The target is HigA, the antidote protein of a bacterial toxin–antitoxin module. Its site combines a loop near the start of the chain, an acidic helix and a neighbouring patch of largely hydrophobic side chains.

Target sequence: MLQHAAHPGEVLKDELEELGITPTELARQIDVPANRMSQIIQGKRSITGDTALRLGHWFKTDPQFWMNLQAQFDLVAAQETAGETIQALPTRPTEQGASTQPR

The binder is a nanobody, numbered sequentially along its chain, and it starts as: QVQLVESGGGLVQPGGSLRLSCAASGFTISRSTMTWVRQAPGKGPEWIAVIDFRGNTRRTDSTKGRFTISRDNAKNTLYLQMTSLKPEDTALYYCAKITMLFGRIRYRGPGTQVTVSS

The predicted pose of the binder on its target:
Amino acid sequence: MLQHAAHPGEVLKDELEELGITPTELARQIDVPANRMSQIIQGKRSITGDTALRLGHWFKTDPQFWMNLQAQFDLVAAQETAGETIQALPTRPTEQGASTQPR
Amino acid sequence: QVQLVESGGGLVQPGGSLRLSCAASGFTISRSTMTWVRQAPGKGPEWIAVIDFRGNTRRTDSTKGRFTISRDNAKNTLYLQMTSLKPEDTALYYCAKITMLFGRIRYRGPGTQVTVSS
């Protein structure tokens, strides 16, 4: 399991500050509501596939970068919130009698 | 306030070893992409090694495997282990936090001098 995850909004904030572009101006240019952009920067809203495509287009980079970052963050956050509860749940049963034929 | 402070440089004989340290404050190195860069007199900067937030490392072929980047997340400190040092390794060495997407330097330290000489 992943030990560390950069917050997607933190990564986006770092890139924008280096470029000298405000989150509000980016939101305008990629046609998303400014409130949505603000919530992403603050870590209160996930990056969706739609947002990842818009960011990928604007940055001229692979949108998969944003989806991978969000996925890693989501797994780490879920592990922190519910990991012990989840580990106590059953797993699928082990097959009895070996079988080499798919069903 | 973000600050990066390097230490551990100095004068060392050829074939020697040094471990450089880079103490970070104002941000968390375990959530950052960090790099070591060197600059010799009259030359442009040369990146040496990078460690990303997942702990994956990459290093330049030019040092032929003699330098290893690492970190101690509990101390918020980045390291460069240097071995088999040569006179051509003489340079100012500094650490930096770089942006994850384009690798642009966000913060850098003032550097620590490494001098390899008899």

Every structure and outcome here is a model's prediction, and none comes from an experiment.

At the outset, the binder's CDR1 loop meets target H4 and E10, and CDR2 lies against target A5, L69 and Q72. CDR3 offers basic residues to the acidic helix and hydrophobic ones to target F59, T61 and F65. Each mutant is made from the best design so far, called the parent, and compared with it.

If the parent acquires R31→Q, L101→K and I105→V, which way does binding move? Downward, the model predicts, and it cannot place the mutant reliably. Binder R31 gives up the charge that pairs with target E10, while lysine brings a charge to where L101 rests against target F59 and F65. Either could be costly.

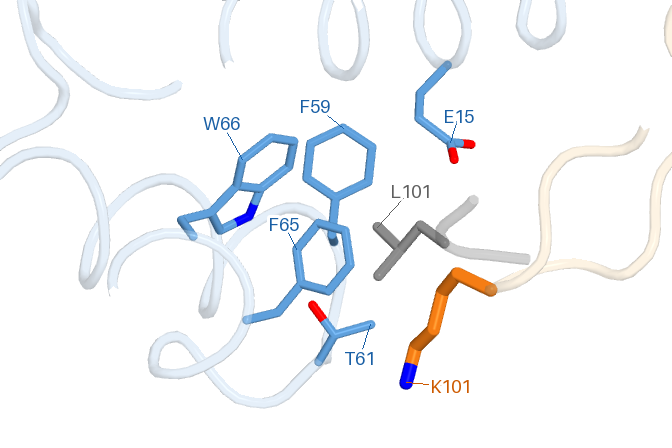
L101→K laid onto the parent's pose, with the old side chain grey, the new one orange and target E15, F59, T61, F65 and W66 blue. Dashes in these pictures mark polar contacts in a single prediction; a bond that most other predictions lack is treated as absent in the text.

Can you say whether S30→I, F53→P and T99→S hurt or help? They help predicted binding, and this mutant becomes the parent. Binder I30 keeps the contact with target H4, while P53 retains target A5 and trades L69 and Q72 for A6. Binder S99 hydrogen-bonds to target E15, which threonine simply leans on, although the backbones of binder M100 and L101 lose their bonds to it. No single change can claim the gain.

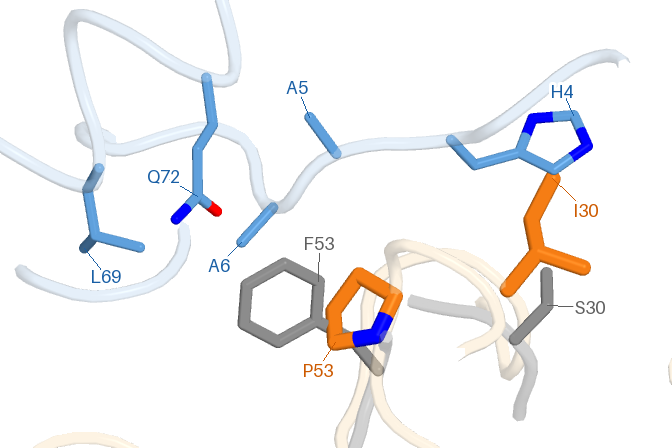
F53→P and S30→I beside target H4, A5, A6, L69 and Q72.

Which word fits S99→N with L101→R: beneficial, detrimental or neutral? Detrimental, by a wide predicted margin, with no dependable pose. In the parent, S99 bonds to target E15 and L101 nestles among target F59, F65 and W66. As with lysine, a charged side chain probably suits that aromatic patch poorly.

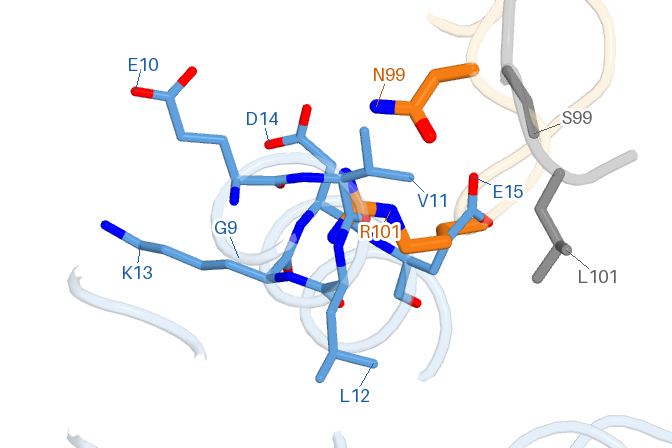
L101→R and S99→N laid onto the parent's pose, with target G9 through E15.

Does combining S99→G, F102→L and R106→G help or hurt? It hurts badly in the model, which leaves the pose uncertain. The glycines remove the side chains that hydrogen-bond to target E15 and pair with target E18, and may loosen CDR3. Leucine also replaces a ring lying against target F59 and T61.

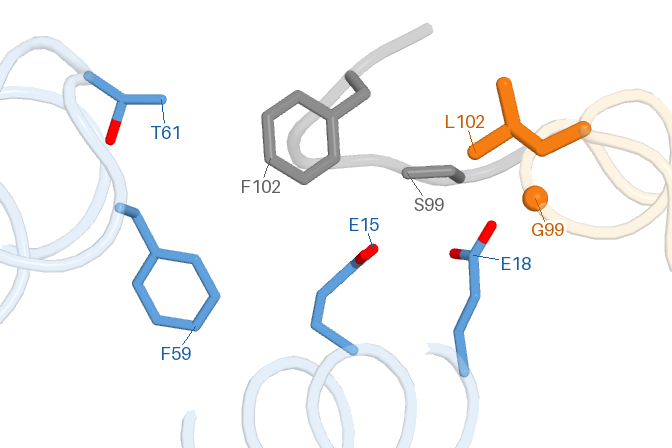
F102→L and S99→G laid onto the parent's pose, with target E15, E18, F59 and T61.

How would you describe the impact of R31→Q, P53→T, R54→K and L101→I? Negative, the prediction says. Glutamine cannot keep the salt bridge to target E10, and threonine lacks proline's rigidity beside target A5 and A6. With no trustworthy pose, even the milder swaps near target Q72 and F59 cannot be cleared of blame.

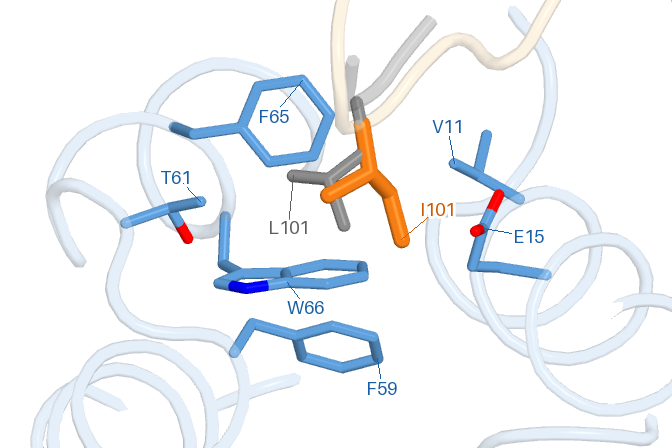
L101→I among target V11, E15, F59, T61, F65 and W66.

Could you say whether L101→F alone is favourable? No, it is predicted to be unfavourable. The ring meets the same target residues as leucine, but the binder shifts, and its M100 and F102 lose touch with target A6 and E15 respectively. Other contacts form, so the cause is unclear; this parent may accommodate the extra bulk poorly.

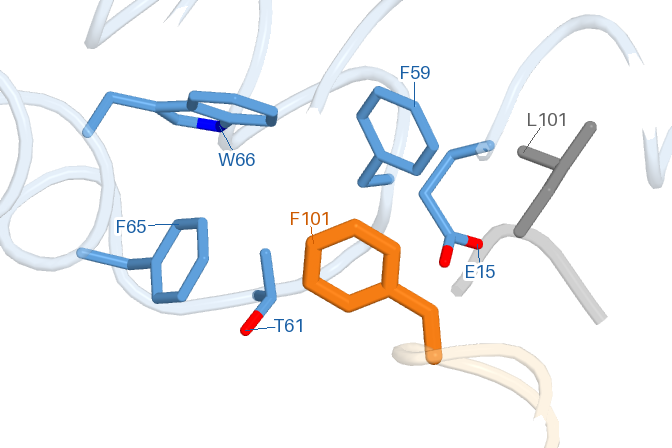
L101→F with target E15, F59, T61, F65 and W66, the parent laid onto the new pose.

Suppose the parent takes on R54→T: where does binding go? Downward, in the computed comparison, and the pose becomes doubtful. Binder R54 lies against target Q72, and a short, polar threonine may be unable to cover that surface.

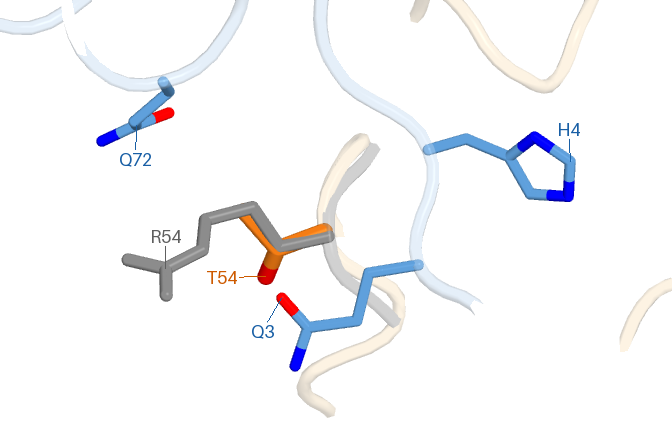
R54→T laid onto the parent's pose, with target Q3, H4 and Q72.

Would you say T28→S, I30→S, R54→L and R58→K hurt or help? They hurt predicted binding. In a shifted pose, binder L54 leaves target Q72 for F65, N68 and L69, but binder S30 only grazes target H4 and A6. Binder positions 28 and 58 make no lasting contact before or after, so losing isoleucine is a plausible cause.

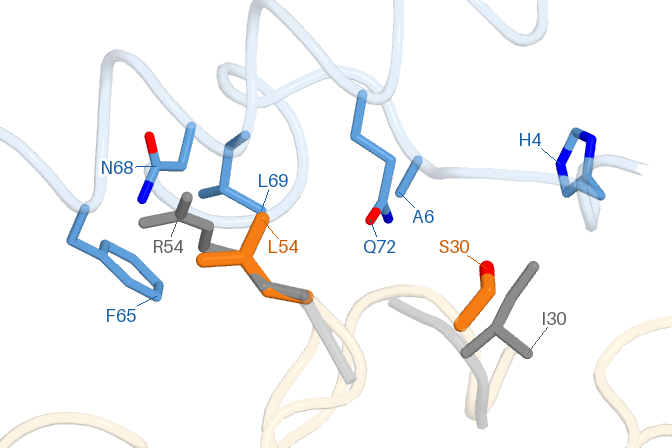
R54→L and I30→S with target H4, A6, F65, N68 and L69, the parent laid onto the new pose.

Is R31→D with R54→L beneficial, detrimental or neutral? Beneficial, as modelled, and both changes carry forward. Binder L54 again exchanges target Q72 for F65, N68 and L69, a mostly hydrophobic surface suited to leucine. Binder D31 loses the salt bridge and sits close to the like-charged target E10, but hydrogen-bonds to the backbone of target H7. As the pose shifts, binder I30 spreads onto target A5 and A6, which may help explain why L54 fares better in this company.

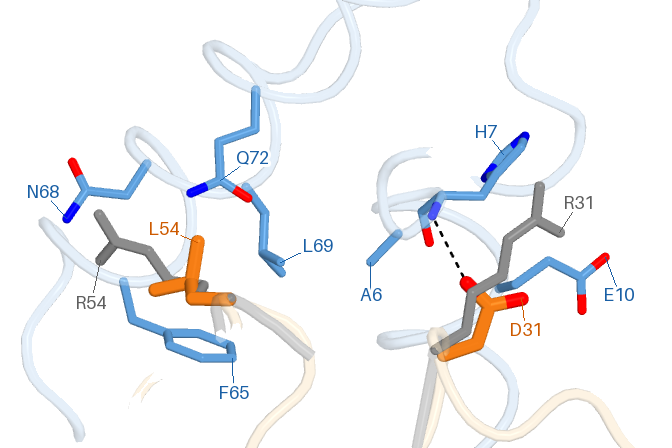
R54→L and R31→D with target H7, E10, F65, N68 and L69, the previous parent laid onto the new pose.

Do I30→G, L54→I and M100→W help or hurt? They are predicted to hurt greatly. Binder W100 reaches more of the aromatic patch than methionine, and I54 keeps leucine's partners. However, G30 all but lets go of the target's early loop, and binder D31 loses its bond to target H7. Extra contact in CDR3 apparently cannot offset a disturbed CDR1.

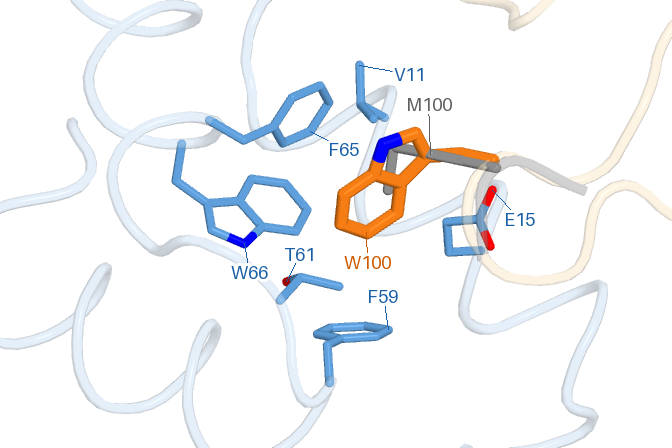
M100→W among target V11, E15, F59, T61, F65 and W66.

What impact would you expect from I30→S and D31→R? A strongly negative one, by prediction, with no reliable placement. These changes remove the side chains that cover target H4 to A6 and bond to target H7. Both restore starting residues, a reminder that a residue's worth may depend on the design around it.

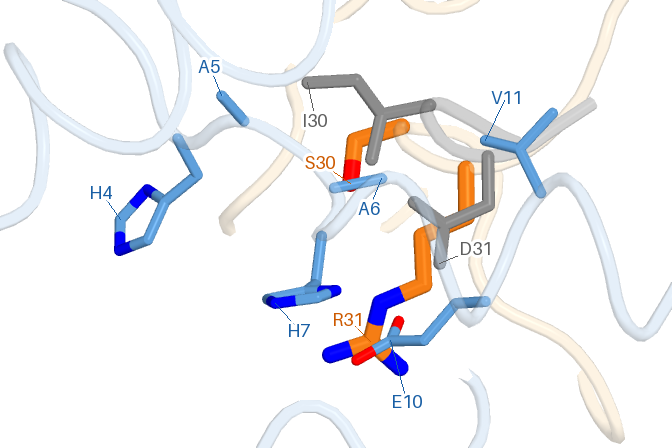
D31→R and I30→S beside target H4, A5, A6, H7 and E10.

Would you call D31→K, M100→Y, L101→Y and R104→K favourable? No, the model finds them highly unfavourable. Binder K31 touches target E10 and D14 but lacks the bond to H7, and binder K104 loses arginine's faint contact with target E18. The tyrosines still meet the hydrophobic patch. Placing a positive charge near acids is evidently not enough here.

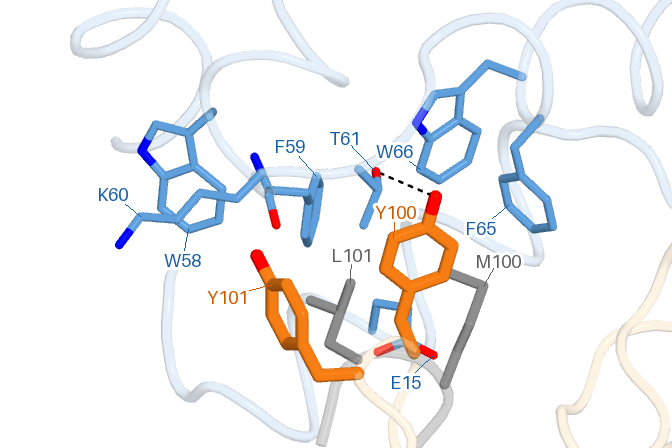
M100→Y and L101→Y near target E15, F59, T61, F65 and W66.

If the parent gains I30→N, L54→F, S99→H and R104→D, which way does binding move? Steeply downward, in a prediction that settles on no firm pose. Asparagine makes the contact with target H4 to A6 polar, and phenylalanine adds bulk by target F65. Histidine and aspartate both replace residues near target E18, which could repel the new acid.

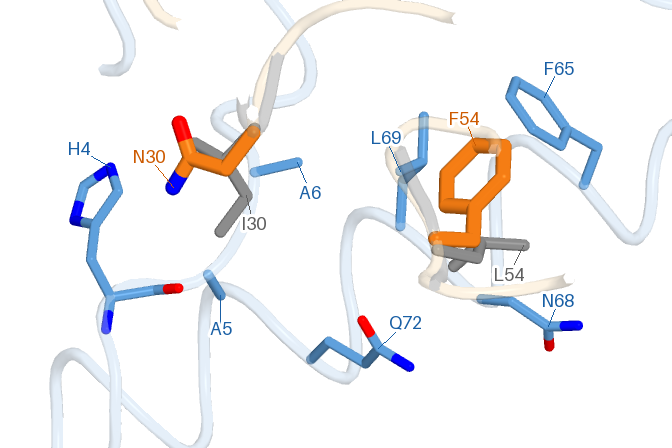
L54→F and I30→N laid onto the parent's pose, with target H4, A5, A6, F65, N68 and L69.

Can you tell whether D31→S, P53→L and R106→F hurt or help? They hurt modelled binding severely. Binder F106 lies against target E15 and E18 but cannot reproduce arginine's salt bridges to target D14, E17 and E18. Binder S31 bonds to target E10 instead of H7, and L53 only brushes the surface where proline meets target V11 and F65. The pose shifts, and binder I30 and L54 also lose contacts.

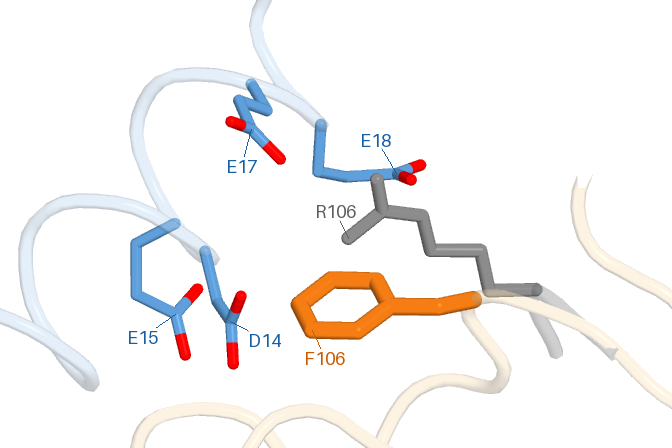
R106→F facing target D14, E15, E17 and E18.

Which describes L101→V: beneficial, detrimental or neutral? Beneficial, the model predicts, so valine joins the parent. Like leucine in this pose, it touches target F59, and binder M100 now reaches that residue too. The smaller side chain may leave its neighbour room to settle.

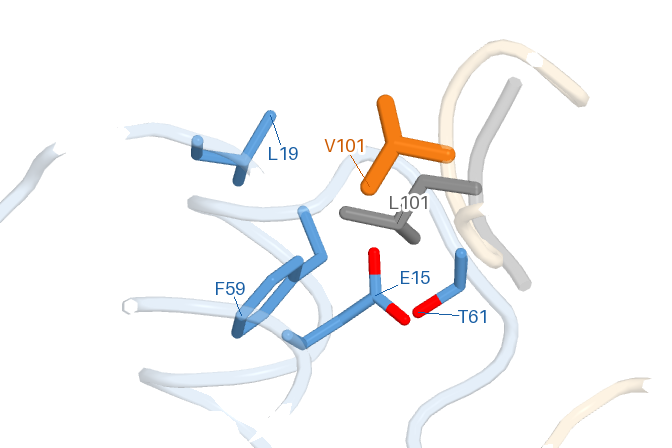
L101→V near target E15, L19, F59 and T61.

Does the set D31→A, M100→L and F102→T help or hurt? Neither: predicted binding is about level, and the parent stays. Alanine loses the bond to target H7, leucine loses target F59 and W66, and threonine retreats from target L19. New hydrogen bonds, from binder T28 to target E10 and binder S99 to target E15, may compensate.

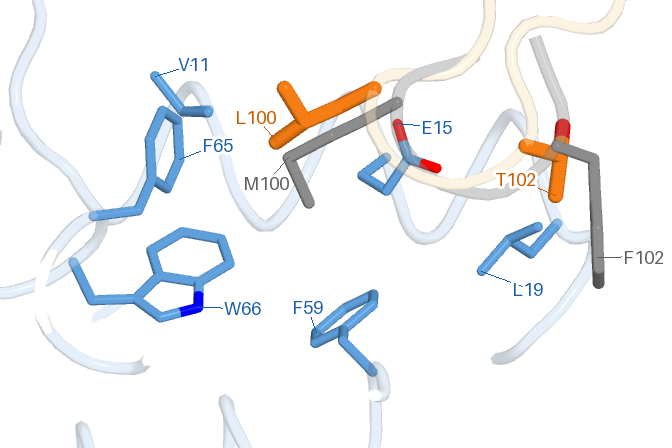
M100→L and F102→T near target E15, L19, F59, F65 and W66.

How would you rate T33→L, I98→L, V101→F and F102→T? Positive for predicted binding, and all are kept. Where valine meets only target F59, binder F101 adds target E15, T61, F65 and W66, while binder M100 withdraws from target F59 and W66. Binder T102 gives up target L19, L33 makes no stable contact, and L98 just skims target E15. Phenylalanine at 101 is unfavourable in an earlier parent, so the altered pose or smaller neighbour may matter, though neither is tested alone.

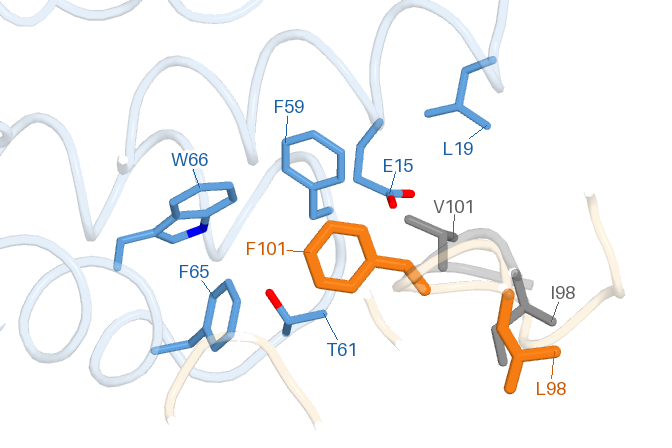
V101→F and I98→L near target E15, F59, T61, F65 and W66.

Could you say whether P53→L, L54→E and R106→K are favourable? No, they are computed to be very unfavourable, and the pose is unresolved. Glutamate puts a charge where leucine covers target F65 and L69, and the rigid proline against target V11 is gone. Lysine stays positive but may not match arginine's bonding to target D14 and E18.

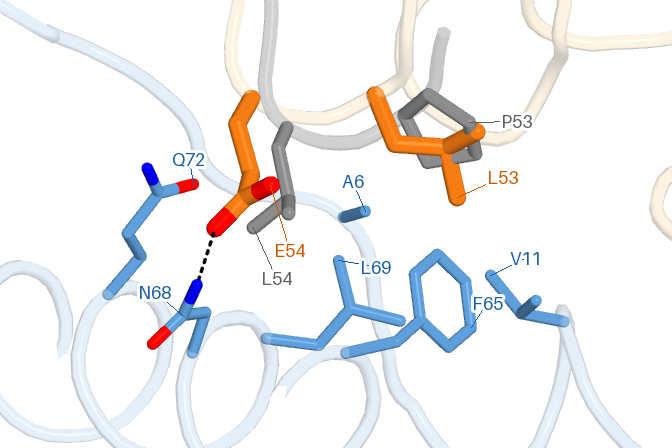
L54→E and P53→L near target V11, F65, N68, L69 and Q72.

Were the parent to acquire I30→P, L54→H and R104→G, where would binding go? Far downward, the model expects, without a credible pose. Proline may distort the binder loop facing target H4 to A6, histidine is more polar against target F65 and L69, and glycine removes a salt bridge to target E18.

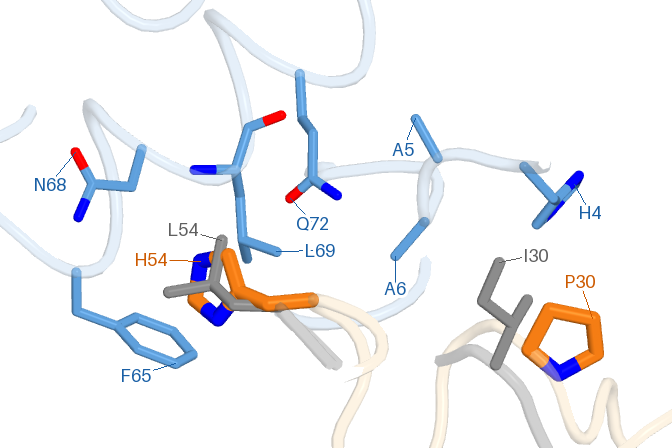
L54→H and I30→P near target H4, A5, A6, F65, N68 and L69.

The best design overall carries S30→I, R31→D, T33→L, F53→P, R54→L, I98→L, T99→S, L101→F and F102→T. It is predicted to bind far better than the start, with a confidently modelled interface.

Its sequence is: QVQLVESGGGLVQPGGSLRLSCAASGFTIIDSLMTWVRQAPGKGPEWIAVIDPLGNTRRTDSTKGRFTISRDNAKNTLYLQMTSLKPEDTALYYCAKLSMFTGRIRYRGPGTQVTVSS

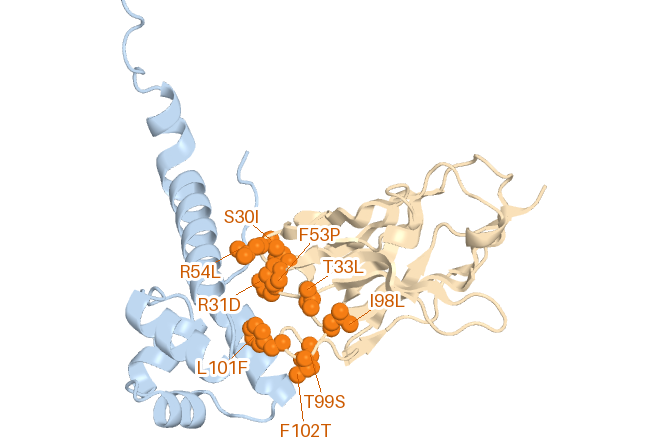
The final complex, with the target pale blue, the binder pale orange and side chains that differ from the start as orange spheres.

Against this target, the predictions favour hydrophobic contacts flanked by positive charge. On the binder, that means isoleucine at 30 against target H4 to A6, proline at 53 against target V11, and leucine at 54 across target F65, N68, L69 and Q72. Binder positions 100 and 101 share the target's aromatic patch and do best with nonpolar side chains sized to their surroundings, here methionine and phenylalanine. Binder K97, R104 and R106 pair with target D14 and E18. Aspartate at binder 31 bonds to the backbone of target H7, though a mutant with alanine there holds level.

The predictions discourage charge at binder 101, polar replacements for L54, and giving up I30, P53 or the CDR3 arginines. Most of these warnings come from changes made together, so they are firmer for the combinations than for any single residue.